Editing a minibinder against a blue-light sensor

The target is a sensor of blue light using FAD, from Acetobacteraceae, and the sequence may cover just one domain of it.

Target sequence: MMPHEGGGGGRGGLFALSYVSRAVEPDSGSLHRVAREIAEHAGARNGSVCLTGALCLGDGCFAQVLEGPGPAVLDTFDRILLDPRHRDVRLLEFVPIASRRFAGRSMAFSGELAPGILAGAAVEHRLMERLGRGSVAHQAQVIATAMEAGLRPIA

Starting binder: MSKREKLLNLLKETARQMLEYYEENGDEFPPFFDDDPDNDELRRGFEERFMDIYFEKLKEFYKEVENE

The predicted pose of the binder on its target:
């Protein structure tokens, strides 16, 4: 039987968190470079706390998926919320998962997604009240699938 | 407290309450999921709970913004 060591610490579950946000235009350089820098810095930190995930850019937005022990994901999200390089964060998902979608990647950079994907997920608060829960969950899945498709093979 | 700070706290509290819910109810969520339909219903239950928490907090947030 395979060991059940994927959740960390013996307490808490393996969680996935995803969000979309509005990127802040940098004073110099490009959003693409900013996004790559965010992913690089997150990757360096994530390895020490058992987090995996991906970050993408599109439609002037960032989106990110974080996977790992629930407390570690939450602590990292607290830091993400304070990052001045984006605003208007919209949480799409924070739920337990059985396995990591981005295993082996502390924080991959998926690049720029096709037009419309992140804009469609950057739901206004009023719209979320009207569309209900299924719409947001679907958008989280669409984004995660597009991020995975944009990644280079590990080996 | 500013509107931005209230929204950030809302997001943090949503995630924290979801973690608490899992700690109280997660013993039934197996670490190695397969394509069993019962696992899909369990997953949906956690997704519904997340949305219940989040929309309740969003509704409260917008009531406060309208009263200011």

All structures and effects on binding described here are computed by a model, and none is measured.

Is the F50P variant predicted to weaken or strengthen the association of the binder with the target? It weakens it greatly relative to the parent, meaning the best design so far, and is set aside. F50, in the binder's second helix, lies against the target strand from L91 to F94. With proline there, the model finds no reliable placement for the binder. Losing the broad aromatic ring probably costs packing, and proline, which lacks a backbone NH, may also disturb the helix.

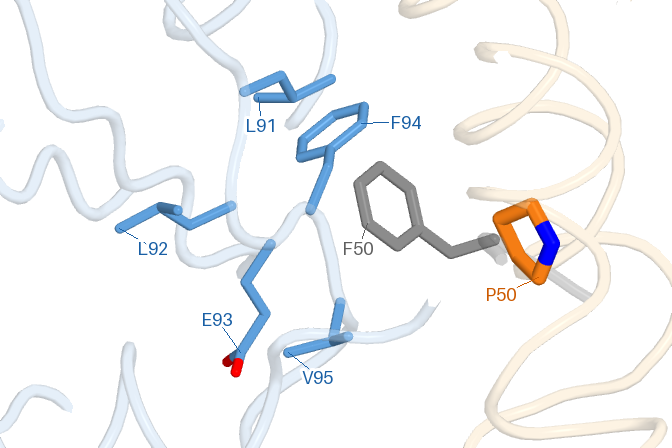
F50P beside target residues L91 to V95, with the old side chain in gray, the new one in orange and the target's residues in blue. Throughout, dashed lines are the polar contacts of just the one model drawn; the text goes by what most predictions agree on, which may be fewer bonds.

Does Y22F strengthen or weaken the modelled complex? It strengthens it, and this variant becomes the parent. Y22, in the binder's first helix, touches target G12, G13, F15 and P96. Phenylalanine keeps all but G12, while binder F29 and P30 gain contact with target A98 and binder F32 leaves target H4. The edit removes only a hydroxyl, so this largely nonpolar patch seems to prefer a plain ring.

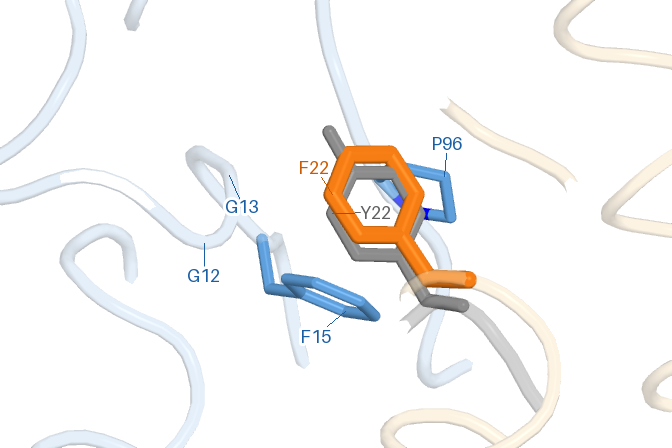
Y22F with target G12, G13, F15 and P96.

What does Y54E do to predicted affinity for the target? It reduces it sharply, so the parent stays. In the second helix, Y54 rests against target L91 and M128 and makes hydrogen bonds to H125 and the backbone of L91. The glutamate variant has no dependable bound structure. A short, charged side chain is probably unable to reproduce this combination of ring packing and hydrogen bonding.

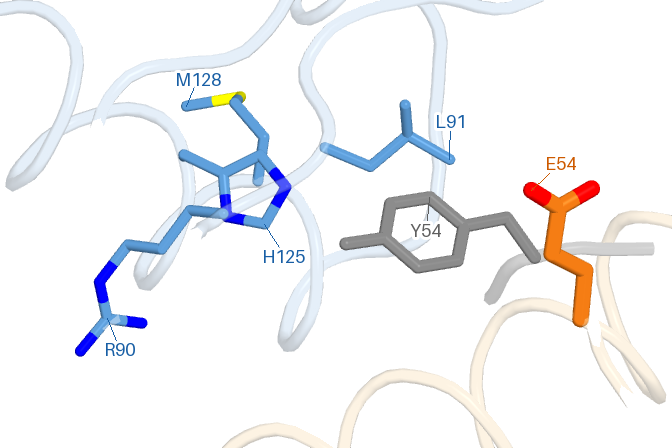
Y54E with target R90, L91, H125 and M128.

Is the L8R variant expected to associate more weakly or more strongly with the target? Much more weakly, and the step is discarded. L8, in the first helix, meets target L81. Arginine touches both L81 and L82, but the binder shifts, with its K12 losing target L81 and its L19 losing target F94. A long, charged side chain appears to be a poor partner for these leucines, even though it reaches farther.

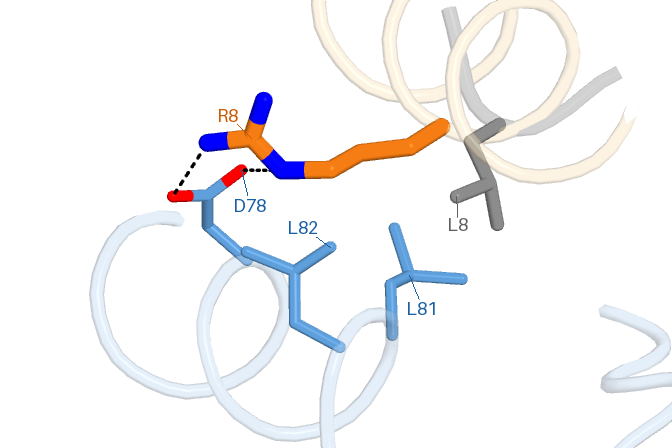
L8R with target D78, L81 and L82.

Does F29T strengthen or weaken the predicted complex? It weakens it, and the parent keeps F29. From the loop between the binder's helices, this ring covers target P96, I97 and A98. Threonine makes no lasting contact, and neighboring binder P30 also loses A98. The smaller, more polar side chain presumably leaves this nonpolar stretch less well covered.

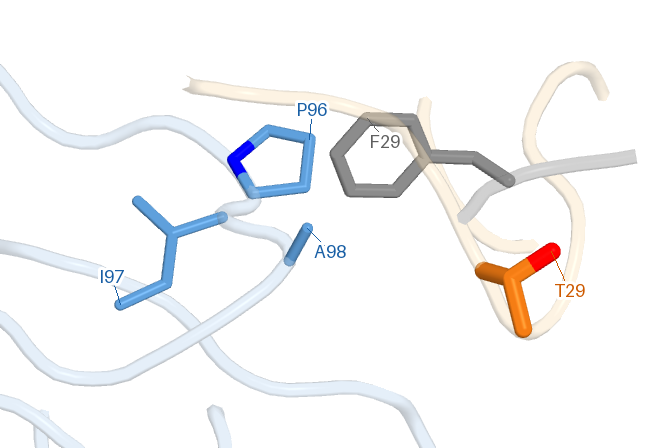
F29T with target P96, I97 and A98.

What does F55Y do to computed affinity? It reduces it, so the edit is dropped. F55, in the second helix, sits against target M128, E129, G132 and R133, where a helix gives way to a loop. Tyrosine keeps R133 and picks up H125 but loses the others. The added hydroxyl may be hard to accommodate, moving the ring off its original seat.

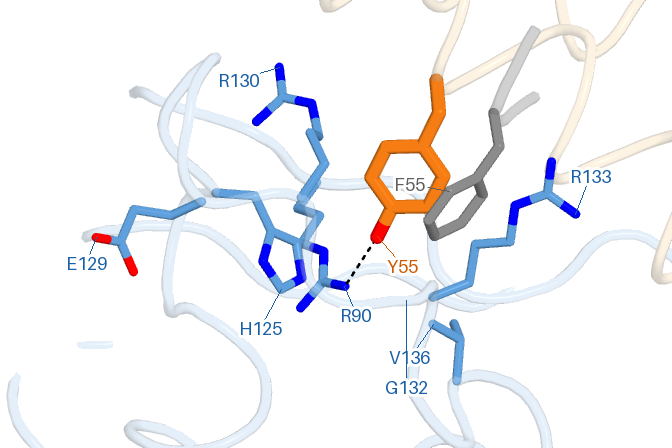
F55Y among target residues including H125, E129, G132 and R133.

Is the T14V variant predicted to weaken or strengthen the association? It weakens it and is not kept. T14, in the first helix, only grazes target L91, and so does the similarly sized valine. Elsewhere, binder R4 gains a hydrogen bond to the backbone of target L81, while binder F29 loses target I97 and A98. The contacts at the edited position do not explain the decline.

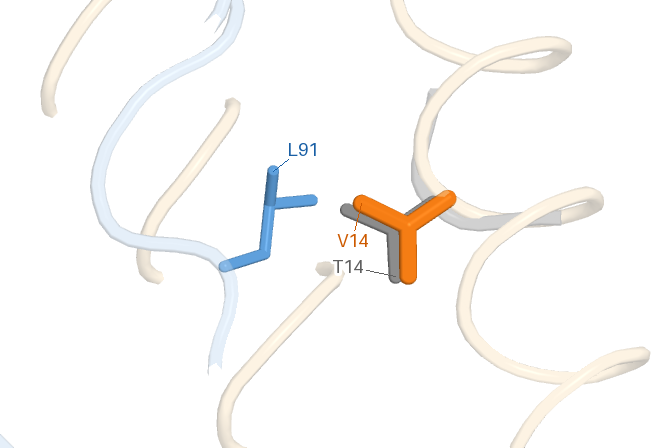
T14V with target L91.

Does Y54R strengthen or weaken the computed complex? It weakens it severely, leaving the parent unchanged. Arginine is long and can donate hydrogen bonds, so it might seem able to replace the bonds that binder Y54 makes to target L91 and H125. Yet the model cannot place the variant with confidence. Since either charge fares badly here, the likely requirement is tyrosine's rigid, neutral ring with a polar tip.

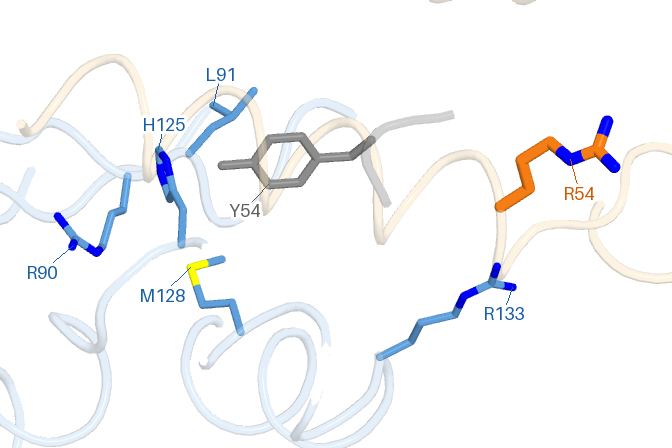
Y54R, laid onto the parent's pose, with target R90, L91, H125, M128 and R133.

What is F22L expected to do to affinity? It reduces it steeply, and F22 stays. The binder's ring lies against target G13, F15 and P96, whereas the leucine variant has no well-defined binding position. Tyrosine and phenylalanine both support a complex, which suggests that being hydrophobic is not enough. A flat aromatic face can lie close to glycine and proline in a way that branched leucine cannot.

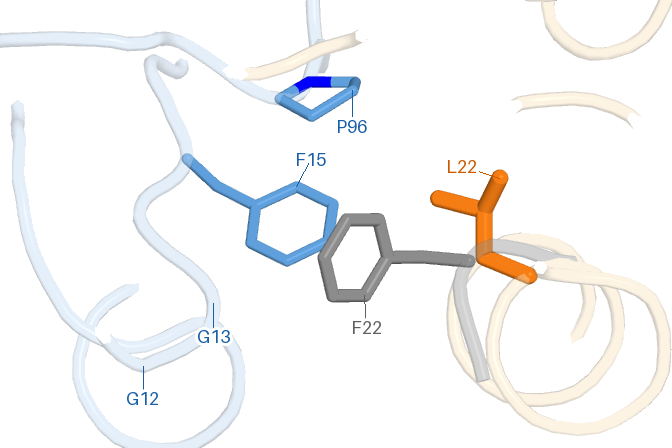
F22L with target G12, G13, F15 and P96.

Does the D52E variant weaken or strengthen the modelled association? It weakens it, so aspartate is retained. D52, in the second helix, forms a salt bridge with target R133. Glutamate carries the same charge but only brushes that arginine. Its extra methylene probably puts the carboxylate out of position, a reminder that a salt bridge depends on geometry as well as charge.

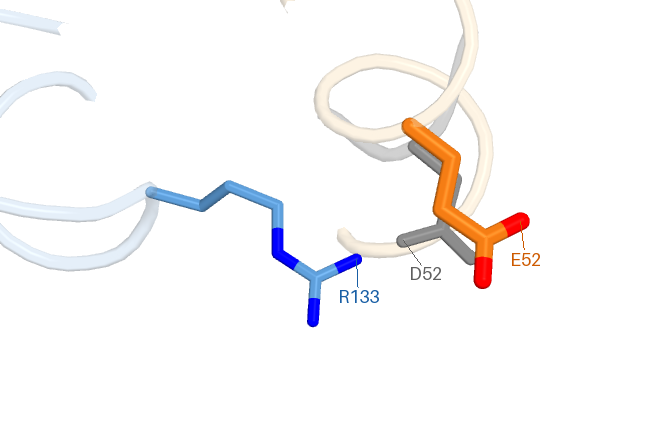
D52E with target R133.

Is K59M predicted to strengthen or weaken the complex? It weakens it substantially and is discarded. K59, farther along the second helix, lies against target E129, while methionine finds no steady partner. Losing a positive charge near that glutamate is a plausible cause. However, the parent shows no salt bridge here, so the local contact only partly accounts for so large a drop.

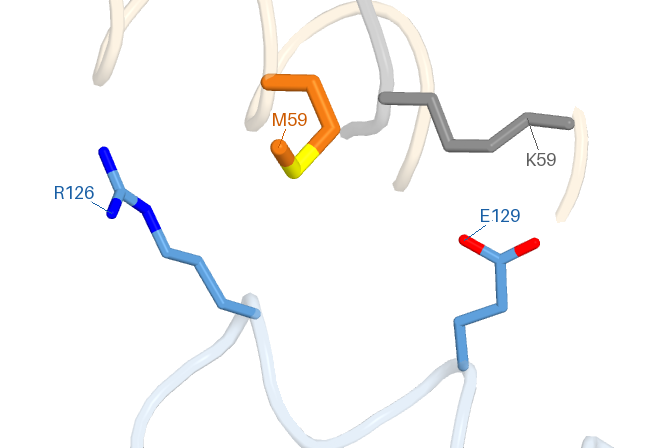
K59M with target R126 and E129.

What does R43I do to predicted affinity? It leaves it about the same, and the parent is kept. R43, in the second helix, forms a salt bridge with target E93, which isoleucine gives up without making a stable contact of its own. The bridge apparently contributes little overall, perhaps because water competes for both charges. Binder L19 also gains contact with target P71, which could offset a small loss.

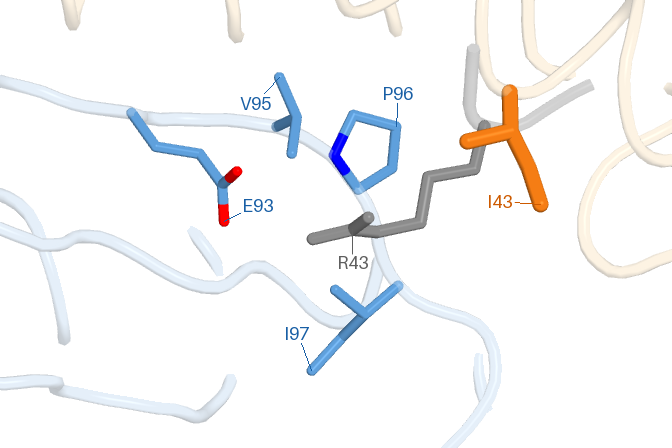
R43I with target E93, V95, P96 and I97.

Is the F55W variant expected to weaken or strengthen the association? It weakens it greatly, so F55 remains. Tryptophan still touches target M128, E129 and R133 but loses G132, and the binder moves. Binder L19 and F29 come away from target F94 and P96, respectively, and a new salt bridge from binder E66 to target R126 does not make up the difference. Together with F55Y, this suggests a site with little room for anything larger than phenylalanine.

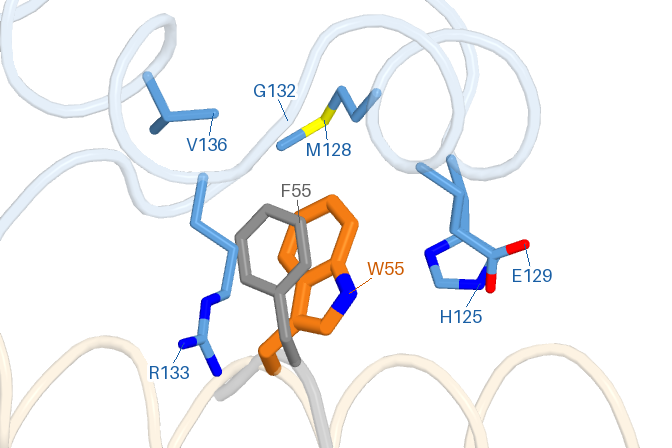
F55W with target H125, M128, E129, G132, R133 and V136.

Does Y54L strengthen or weaken the modelled complex? It weakens it drastically and is not carried forward. Leucine could in principle pack against target L91 and M128, but it cannot make tyrosine's side-chain hydrogen bonds, and no credible bound arrangement emerges. Unwanted charge therefore cannot be the whole story at binder position 54. Ring shape and hydroxyl may both matter, though none of these replacements separates the two.

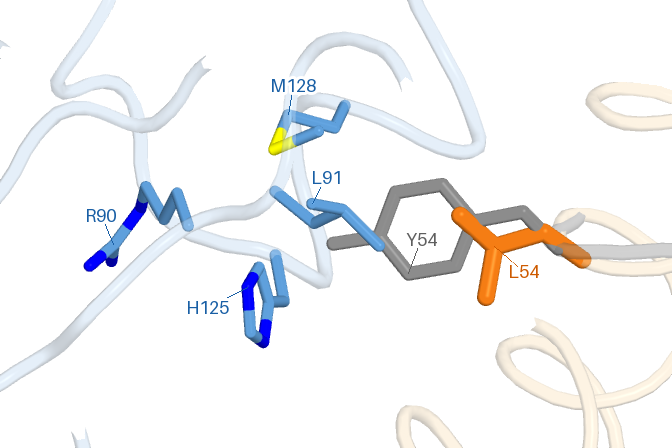
Y54L, laid onto the parent's pose, with target R90, L91, H125 and M128.

What does L11E do to computed affinity? It reduces it, and the parent stands. L11, in the first helix, nestles against target F77 and V89. Glutamate keeps F77, exchanges V89 for R90 and adds a hydrogen bond to the backbone of L91. That bond probably does not repay the cost of drawing a carboxylate out of water and into hydrophobic surroundings.

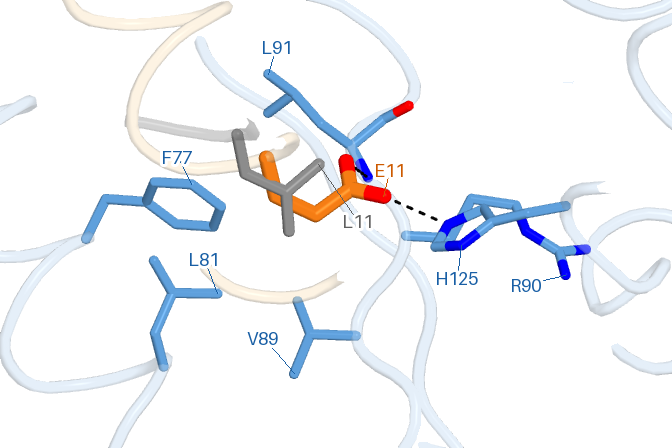
L11E with target F77, L81, V89, R90, L91 and H125.

Is the L7S variant predicted to weaken or strengthen the association? It weakens it sharply and is set aside. L7, near the start of the first helix, leans on target H125, which also forms a hydrogen bond with binder Y54. With serine, the model cannot settle on a complex. So modest a contact hardly explains the size of the effect, and leucine may also help hold the binder's own helices in shape.

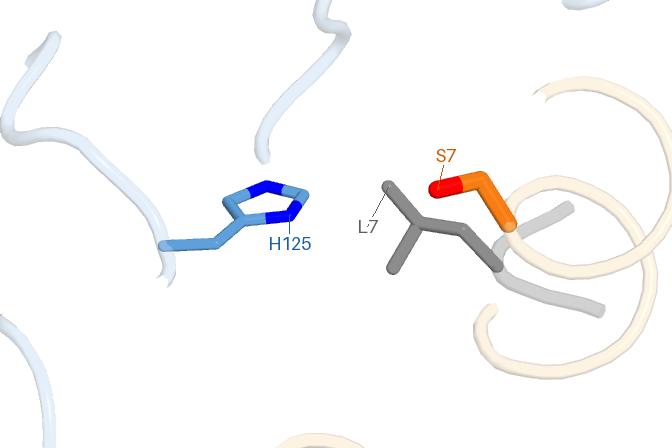
L7S with target H125.

Does F50Y strengthen or weaken the predicted complex? It weakens it severely, so F50 is retained. In the parent, this ring spans the target strand from L91 to V95. Tyrosine adds only a hydroxyl, yet the binder's placement becomes uncertain, as it does with proline. The site seems to need phenylalanine's particular fit, perhaps offering neither room nor a partner for a polar tip.

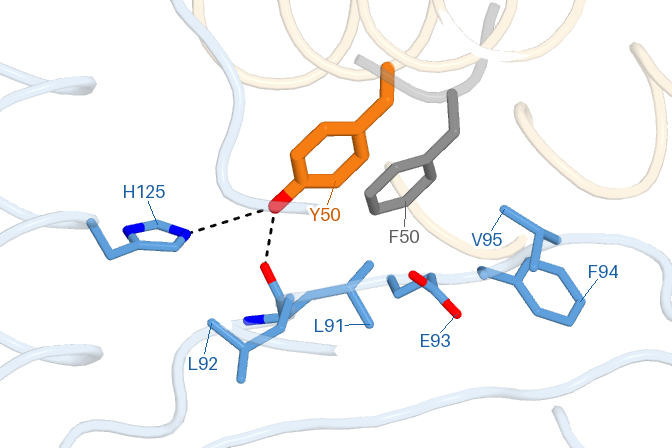
F50Y with target L91 to V95 and H125.

What does A15V do to modelled affinity? It raises it, and this variant becomes the parent. A15, in the first helix, touches only target F94. Valine keeps that contact and also reaches L17, L74, F77 and L91, suggesting that its extra methyl groups fill a hydrophobic hollow between the target's strands and helix. Binder F33 gains target P96 and binder R43 gains target V95. The design improves even though binder M18 loses V95 and binder F29 loses P96 and I97, so those contacts appear dispensable.

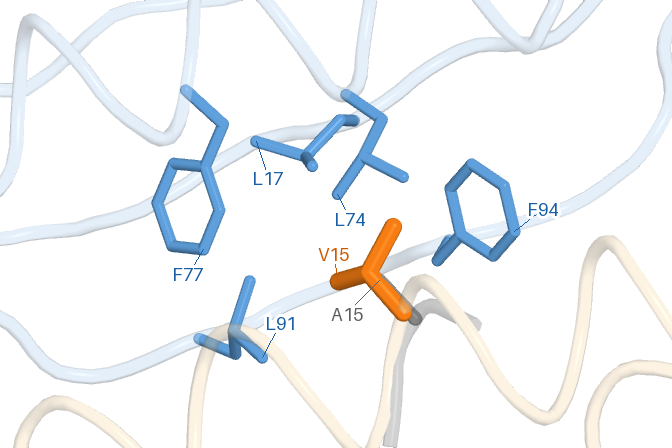
A15V with target L17, L74, F77, L91 and F94.

The best design overall carries Y22F and A15V. Its interface is modelled with confidence, and it is predicted to bind far better than the starting binder.

Final binder: MSKREKLLNLLKETVRQMLEYFEENGDEFPPFFDDDPDNDELRRGFEERFMDIYFEKLKEFYKEVENE

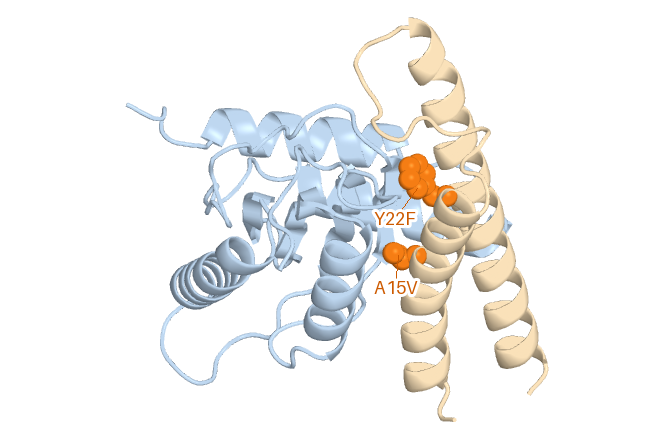
The whole final complex, with the target in pale blue, the binder in pale orange and the side chains that differ from the start as orange spheres.

The predictions favor a binder that covers the target's strand from L91 to P96 and the adjoining helices with closely fitted, mostly nonpolar side chains. On the first helix, they favor valine at 15 for the hollow around target L17, L74, F77, L91 and F94, and phenylalanine at 22 against G13, F15 and P96. Leucine is preferred to the polar or charged replacements tried at binder positions 7, 8 and 11.

On the second helix, the predictions favor phenylalanine at 50 along the target strand, tyrosine at 54 for packing and hydrogen bonding with target L91 and H125, and phenylalanine at 55 near target M128 and R133. Binder D52, K59, T14 and F29 are also worth keeping, although their roles are less clear from the final contacts. Binder position 43 tolerates losing its charge, at least before A15V.

The changes to avoid, by these predictions, are charges against hydrophobic patches, proline at binder position 50, nonaromatic replacements at 22 or 54, and a hydroxyl added at 50 or 55. Extra bulk is favored where there seems to be unfilled space, as at 15, and disfavored where a ring already fits, as at 55.